# Design review: a minibinder for ribonuclease H

The target is bacterial ribonuclease H.

Target sequence: MIKIYTDGSCLNNPGNGGWAAIIIKNDEITEISGNEKNTTNNRMELLAPISALNKIKDELDIEIYTDSKYVKQGITEWINNWKTNDWKTSKKEDVKNKDLWTQLDILNNSLNIQWKWVKAHAGDEFNEKVDLLAKKAAEKLD

Starting binder: QRSPNSYLSEEDEREFERQAREGQRDPSVRRRIIRRILALLKNEKVDADEKAFLYERLDDLGYSDKQ

The predicted pose of the binder on its target:
Amino acid sequence: MIKIYTDGSCLNNPGNGGWAAIIIKNDEITEISGNEKNTTNNRMELLAPISALNKIKDELDIEIYTDSKYVKQGITEWINNWKTNDWKTSKKEDVKNKDLWTQLDILNNSLNIQWKWVKAHAGDEFNEKVDLLAKKAAEKLD
Amino acid sequence: QRSPNSYLSEEDEREFERQAREGQRDPSVRRRIIRRILALLKNEKVDADEKAFLYERLDDLGYSDKQ
């Protein structure tokens, strides 16, 4: 069992963003983070799980925790309609953040992942830590 | 062409975009628009593209439990 906590942050939206993940495998904890200029909070919320999952080399079961309903509902509910409609909205435009959604979809299908939503700032230790890491990553762009 | 099953018209979406921009500058507008978006997100007739659009408007407003 691998547990992953993810978070994205954007100091101004759009603006300087940061993402982070905490990967827990048995007694080993790995923290990763990154930043990006001229981005949005939702893009950072997507990039965090993508970056974490790209580091997974095992075929263990994975639990991913996010406080983003956008990410959670997108990957578990909305993705099927998007794939059926060739990644076009009802207005025949590309789904926003399609570049990240397609990457996440590939990773999600190649691994055994259970997506879990957590309420932000509700006392979950790792969610609060990863939130701070994402914010600190965004702040480094100054 | 817009989907015949869309709950939100193009005009509705333009209005939400305008109100999100106004809400970035006016806290009372921000609160009102967030409340309306959250109510729409519970409506089962709102489809996947519309939910994604609404969460994007919450993102514009800086709505998250992190604020």
């Amino acid at each position: 069992m691998i547990k992953i906590y993810t978070d994205g942050s954007c100091l101004n939206n759009p603006g300087n963003g940061g993402w982070a993940a905490i990967i827990i495998k048995n007694d080993e904890i790995t923290e990763i983070s990154g930043n990006e200029k001229n981005t949005t909070n939702n893009r950072m919320e997507l990039l965090a799980p993508i970056s974490a999952l790209n580091k997974i080399k095992d075929e263990l079961d994975i639990e991913i925790y996010t406080d983003s309903k956008y990410v959670k509902q997108g990957i578990t509910e909305w993705i099927n309609n998007w794939k059926t409609n060739d990644w076009k909205t009802s207005k025949k435009e590309d789904v926003k953040n399609k570049d990240l959604w397609t990457q996440l979809d590939i990773l999600n299908n190649s691994l055994n992942i259970q997506w879990k939503w957590v309420k932000a700032h509700a006392g979950d230790e790792f969610n609060e830590k990863v939130d701070l890491l994402a914010k600190k990553a965004a702040e480094k762009l100054d | 062409q817009r989907s015949p099953n869309s709950y939100l018209s193009e005009e509705d979406e333009r209005e939400f975009e305008r109100q999100a921009r106004e809400g970035q500058r006016d806290p009372s507008v921000r609160r009102r628009i967030i409340r309306r978006i959250l109510a729409l997100l519970k409506n089962e007739k709102v489809d996947a593209d519309e939910k994604a659009f609404l969460y994007e408007r919450l993102d514009d407003l800086g709505y998250s439990d992190k604020q």

All structures and binding effects here are computed rather than measured, and may be mistaken.

## 1. E56Q and K66R

In the starting design, the first template, binder E56 in helix 3 rests against target K96. Binder K66, in the tail, forms salt bridges with target D7, E45 and D67 and hydrogen bonds with G8 and H121. The variant is a poorer predicted binder. It cannot be placed reliably, so neither substitution can be singled out.

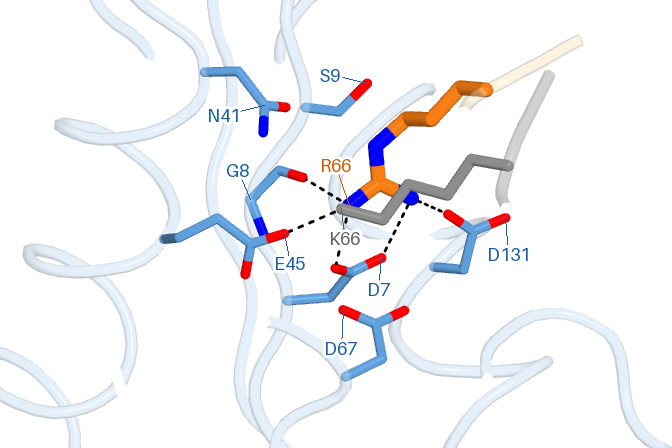
K66R near target D7, E45 and D67, with the old side chain gray, the new one orange and target residues blue. Here and below, any dashes link polar atoms that lie close in one sampled model; the discussion ignores those that don't recur across predictions.

## 2. Q1N, D65I and K66R

K66R returns with changes to binder loop residues Q1, which grazes target S90 and K92, and D65, which grazes W117. The set is predicted to be neutral and is not kept. R66 leaves the acidic cluster and sits near the like-charged target K119. This suggests that the lysine's contacts are dispensable here, and that E56Q is the likelier liability in trial 1.

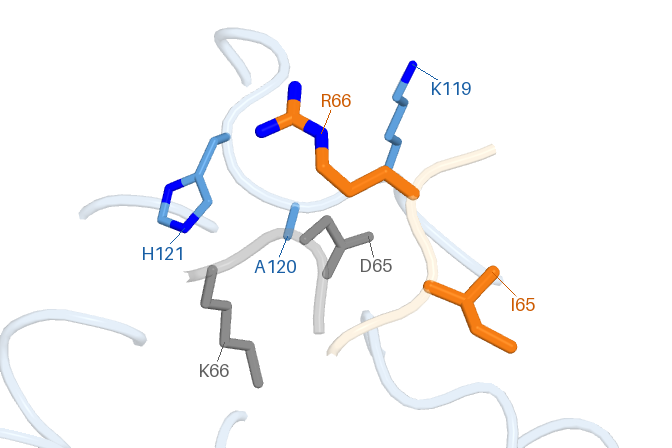
K66R and D65I near target K119, A120 and H121, with the old binder laid onto the new pose.

## 3. E56Y and K66E

An aromatic ring replaces the binder glutamate beside target K96, and the charge facing D7, E45 and D67 is reversed. The pair is predicted to be deleterious, and no dependable complex emerges. Repulsion between acids is a plausible cause, as is the loss of E56.

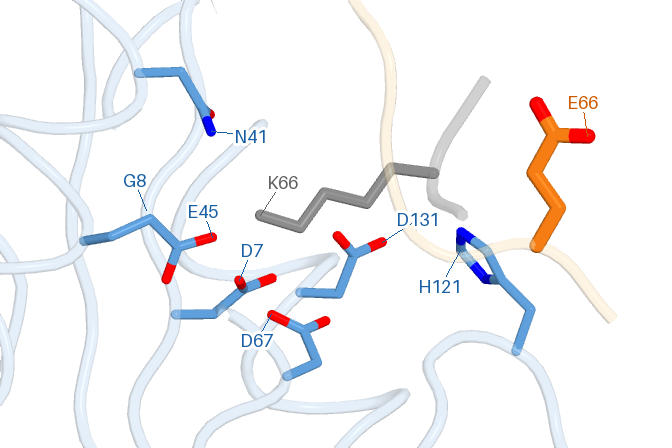
K66E laid onto the template's pose, near target D7, E45 and D67.

## 4. S3Y and V46L

Both positions lie in binder loops: S3 brushes target S90, while V46 has no lasting contact. The result is a better predicted binder and becomes the template. Y3 lies against target N81, and L46 stays off the interface. In helix 3, A52 now reaches target W82, and E56 hydrogen-bonds to Y70 and N97. Improved seating of that helix may explain the gain, though neither substitution is isolated.

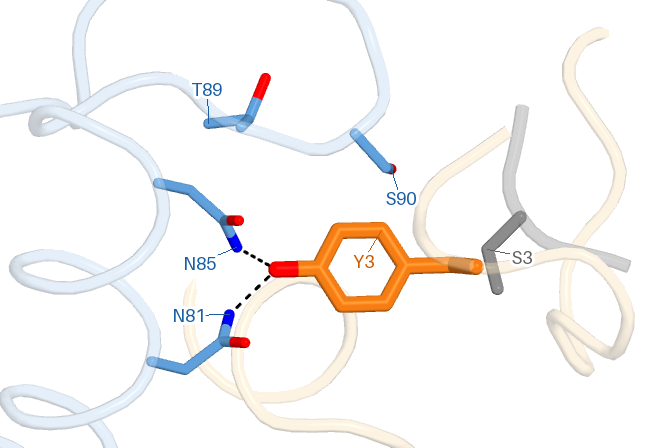
S3Y near target N81 and S90, with the old binder laid onto the new pose.

## 5. S9T and R30Y

Neither binder loop residue S9 nor R30 in helix 2 touches the target consistently. Changing them gives a poorer predicted binder. The new residues also lack contacts, but binder E13 loses its salt bridge to target K91, and E56 its hydrogen bond to N97. New salt bridges from binder D60 to target K96 and from K66 to D67 apparently do not compensate. The effect seems indirect.

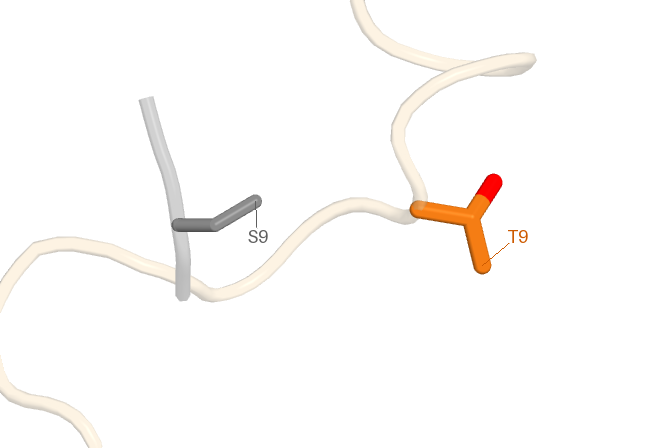
S9T, with the old binder laid onto the new pose and no target residue close enough to draw.

## 6. E56Y, D59F and G62T

Binder E56 hydrogen-bonds to target Y70 and N97, and its helix 3 neighbor D59 to N13 and the backbone of N42. G62, in the following loop, skims N13. This set is predicted to be strongly deleterious, and the binder has no reliable placement. Aromatic rings probably fit badly where carboxylates accept closely spaced hydrogen bonds.

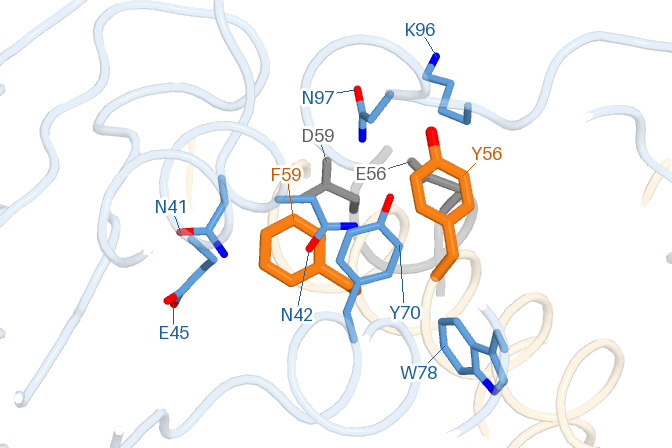
E56Y and D59F laid onto the template's pose, near target N42, Y70, K96 and N97.

## 7. E10Y and D59N

Binder E10 in helix 1 leans on target K91, while D59 bonds with N13 and N42. The variant is a much poorer predicted binder, with no trustworthy pose. Asparagine keeps aspartate's size but removes the charge and turns an acceptor into a donor, which could disrupt those bonds. This trial alone cannot separate that from E10Y.

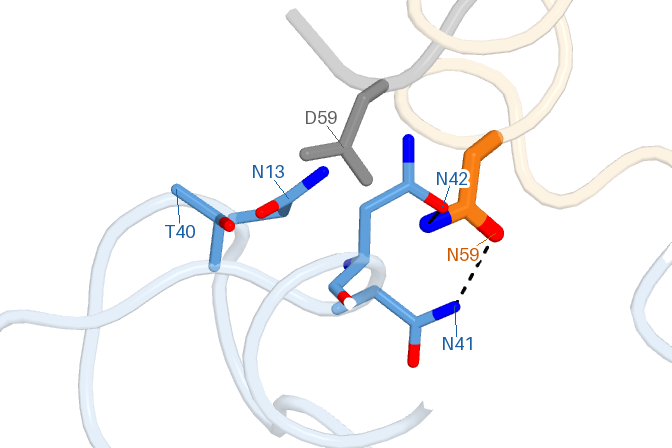
D59N near target N13, T40, N41 and N42.

## 8. L8Q and D59T

Binder loop residue L8, in marginal contact with target K91, changes along with D59, the partner of N13 and N42. The prediction is strongly deleterious, and the binding mode is unresolved. Threonine is uncharged and branches close to the backbone, so it probably cannot reproduce the aspartate's hydrogen bonds.

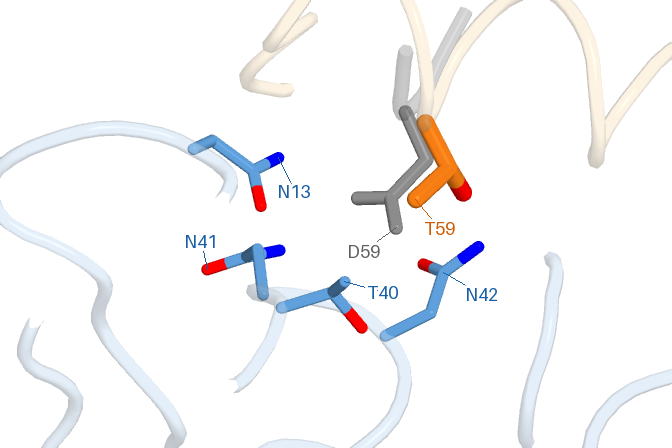
D59T laid onto the template's pose, near target N13 and N42.

## 9. Y3S, A48G and S64T

Binder Y3, against target N81, reverts to serine. A48 in helix 3 rests on target W78, and S64 in the tail has no regular partner. The combination is predicted to be beneficial and becomes the template. S3 loses contact and G48 only grazes W78, but T64 meets target N41 and D59 adds a hydrogen bond to N42. Binder E56 loses its bonds to Y70 and N97, and K66 its packing on D67. Removing a methyl group may let helix 3 settle differently, although T64 could equally carry the gain.

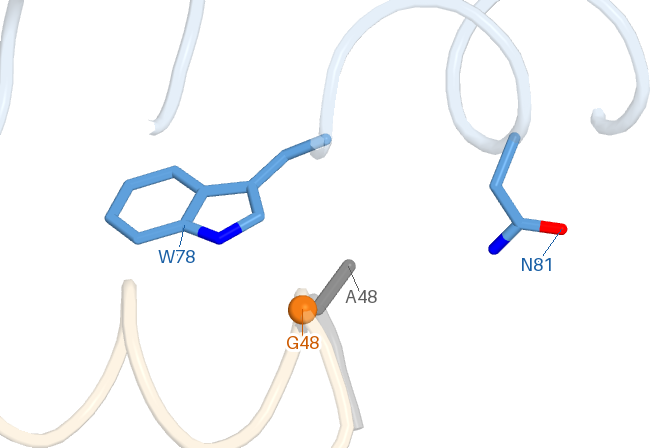
A48G beside target W78 and N81.

## 10. R2L, G48V and G62N

Binder R2 has no stable contact, and glycines 48 and 62 lightly touch target W78 and N13, respectively. Replacing all three yields a much poorer predicted binder. V48 presses against target W78, N81 and W82, N62 brushes C10 and N13, and L2 stays free. Meanwhile binder A52 loses W82, and D59 loses a hydrogen bond to N42. Valine may prop the helix away from the target, gaining local contacts at the expense of more useful ones.

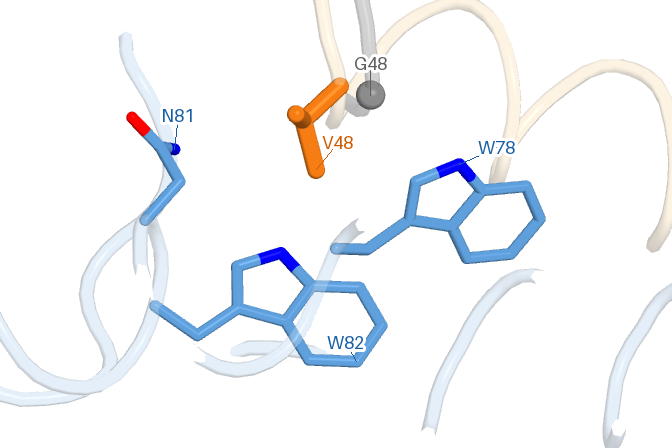
G48V beside target W78, N81 and W82.

## 11. E56R, D60P and K66T

Binder E56 lies against target K96, D60 skims N13, and K66 pairs with D7, E45 and D131. These substitutions are predicted to be strongly deleterious, leaving no credible pose. Each is suspect: arginine brings positive charge toward K96, proline can distort helix 3, and threonine cannot form salt bridges.

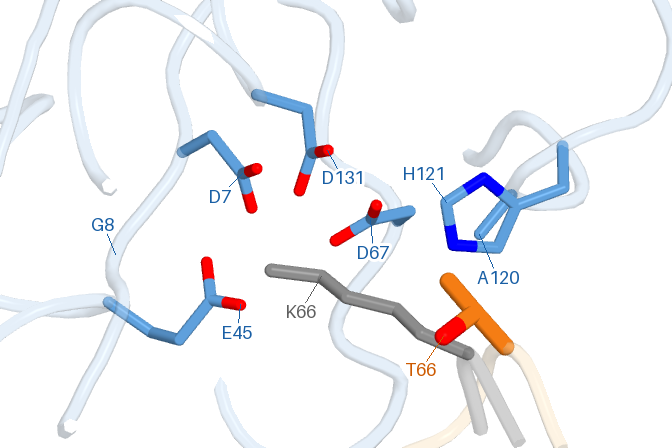
K66T laid onto the template's pose, near target D7, E45, H121 and D131.

## 12. K51I and A52K

Both helix 3 residues sit against target W78, and A52 also touches W82. The variant is a far poorer predicted binder and cannot be positioned with confidence. Lysine is probably too long and polar for the alanine's place by the tryptophans, though K51I may contribute.

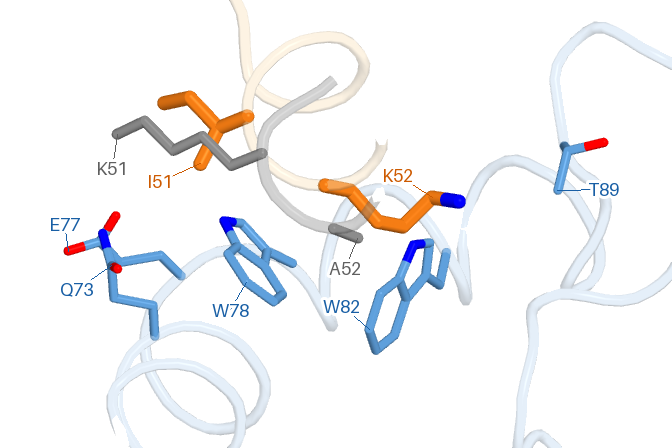
A52K and K51I near target E77, W78 and W82.

## 13. Q1Y, D59T and D65Q

Binder Q1 now has no steady partner, D59 hydrogen-bonds to target N13, T40 and N42, and D65 grazes D67 and K69. The predicted effect is strongly deleterious, with the placement uncertain. D59T gives this result with different companions in trial 8, making it the likely common cause.

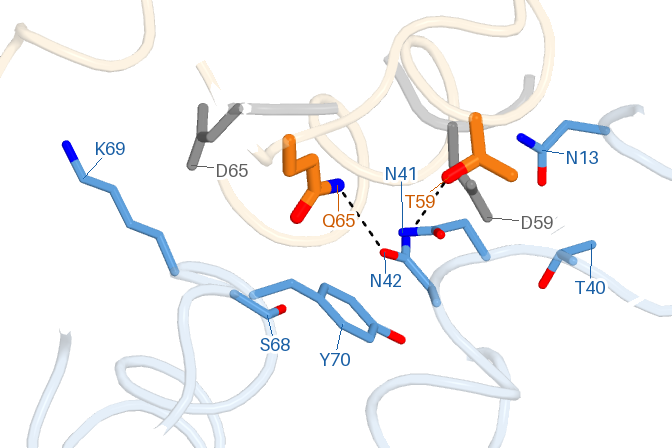
D59T and D65Q near target N13, T40, N42 and K69.

## 14. A52I and G62H

Binder A52 nestles against target W78 and W82, while G62 is at the edge of N13. This pair makes a much poorer predicted binder, without a dependable pose. Since hydrophobic isoleucine fares like lysine, size may be the constraint at position 52, but G62H cannot be excluded.

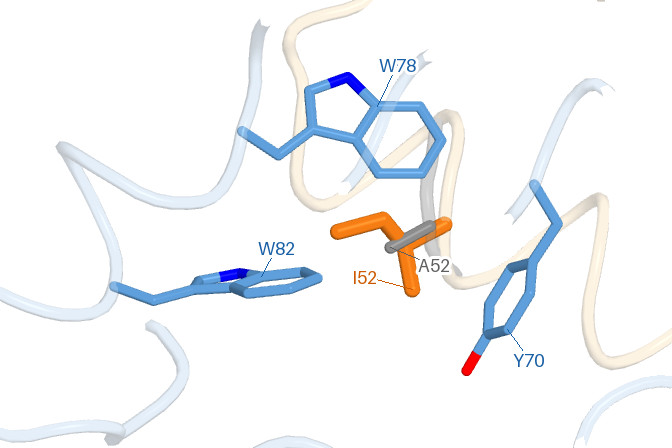
A52I beside target Y70, W78 and W82.

## 15. E10Y and E50D

In this template, neither E10 in helix 1 nor E50 in helix 3 holds a target contact. The variant is a better predicted binder and is carried forward. Y10 lies along target K91, which also gains hydrogen bonds from binder S6 and the backbone of L8. D50 makes no contact, and binder E13 approaches the like-charged target E93. The ring may help organize the binder around K91, although E50D is not tested separately. Tolerance of E10Y here also points toward D59N as the problem in trial 7.

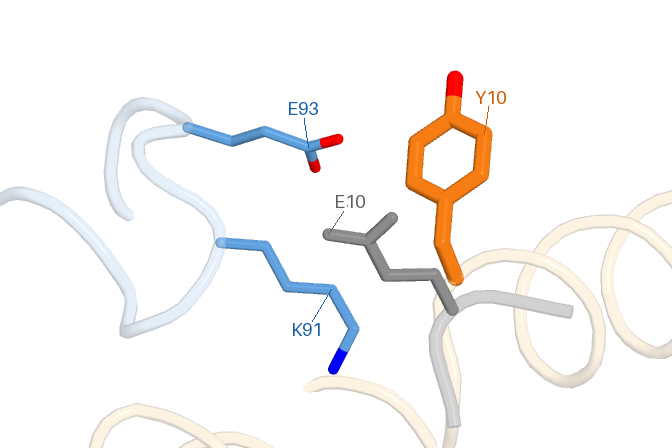
E10Y beside target K91 and E93.

## 16. S3Y, R21V and G48N

Binder S3 and helix 1 residue R21 are off the interface, and G48 just reaches target W78. The set is predicted to be deleterious. N48 contacts W78 and hydrogen-bonds to the backbone of target E77, Y3 and V21 find no partner, and binder Y10 loses K91. As with valine, a larger residue at position 48 may shift the binder at a cost elsewhere.

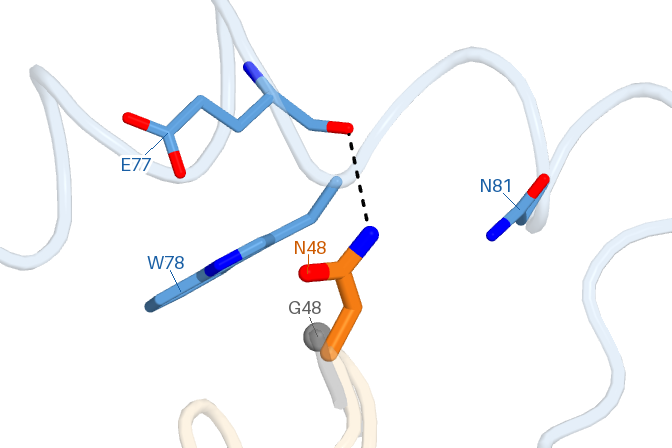
G48N beside target E77, W78 and N81.

## 17. Q19L and L38K

Binder Q19 in helix 1 and L38 in helix 2 have no persistent target contacts. Predicted binding is essentially unchanged, and the template stands. The replacements do not engage the target either, which probably explains the neutral result.

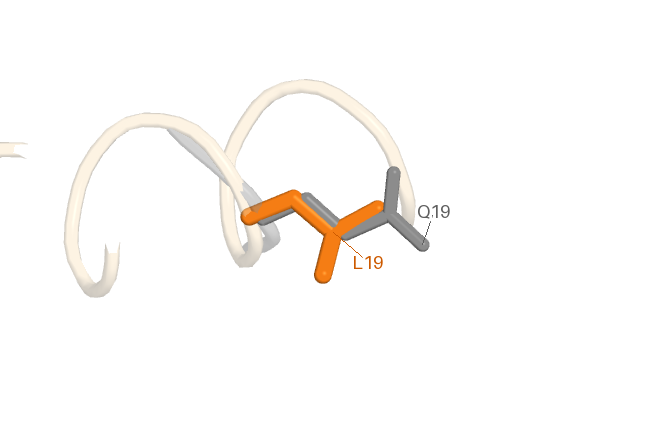
Q19L, with no target residue close enough to draw.

## The resulting design and what the target wants

The best design comes from trial 15 and is a far better predicted binder than the start, with a confidently modelled interface. It carries E10Y, V46L, A48G, E50D and S64T.

Final binder: QRSPNSYLSYEDEREFERQAREGQRDPSVRRRIIRRILALLKNEKLDGDDKAFLYERLDDLGYTDKQ

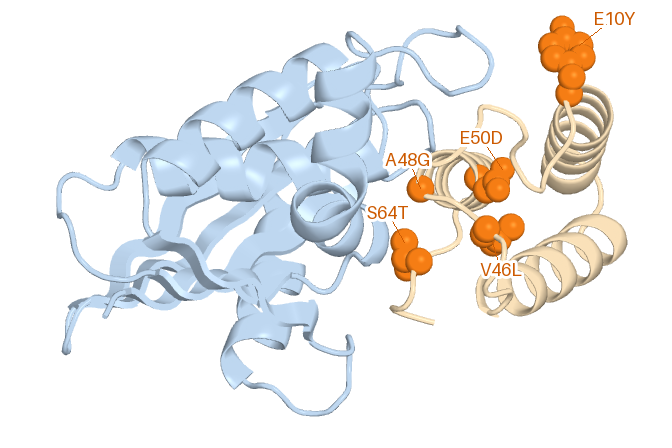
The final complex, with the target pale blue, the binder pale orange and side chains that differ from the start as orange spheres.

The predictions favor an interface built on binder helix 3, though every preference is inferred from combined substitutions. The clearest is aspartate at 59, hydrogen-bonding to target N13 and N42. Glutamate at 56 suits the adjacent polar patch, where it finally bonds to N42, Y70 and N97 and pairs with K96. Target W78 and W82 favor small binder residues: glycine or alanine at 48, and alanine at 52. Binder D49, K51 and Y55 also line this surface, with little or no evidence on alternatives.

On the flanks, the models favor tyrosine at 10 and glutamate at 13 around target K91, and threonine at 64 against N41. Binder K66 complements the target's acidic cluster, although one arginine variant is tolerated.

The predictions argue against removing the carboxylates at 56 and 59, adding bulk at 48 or 52, and, less certainly, replacing G62 or putting proline in helix 3. Extra contacts appear to be of little use if they unsettle the existing ones.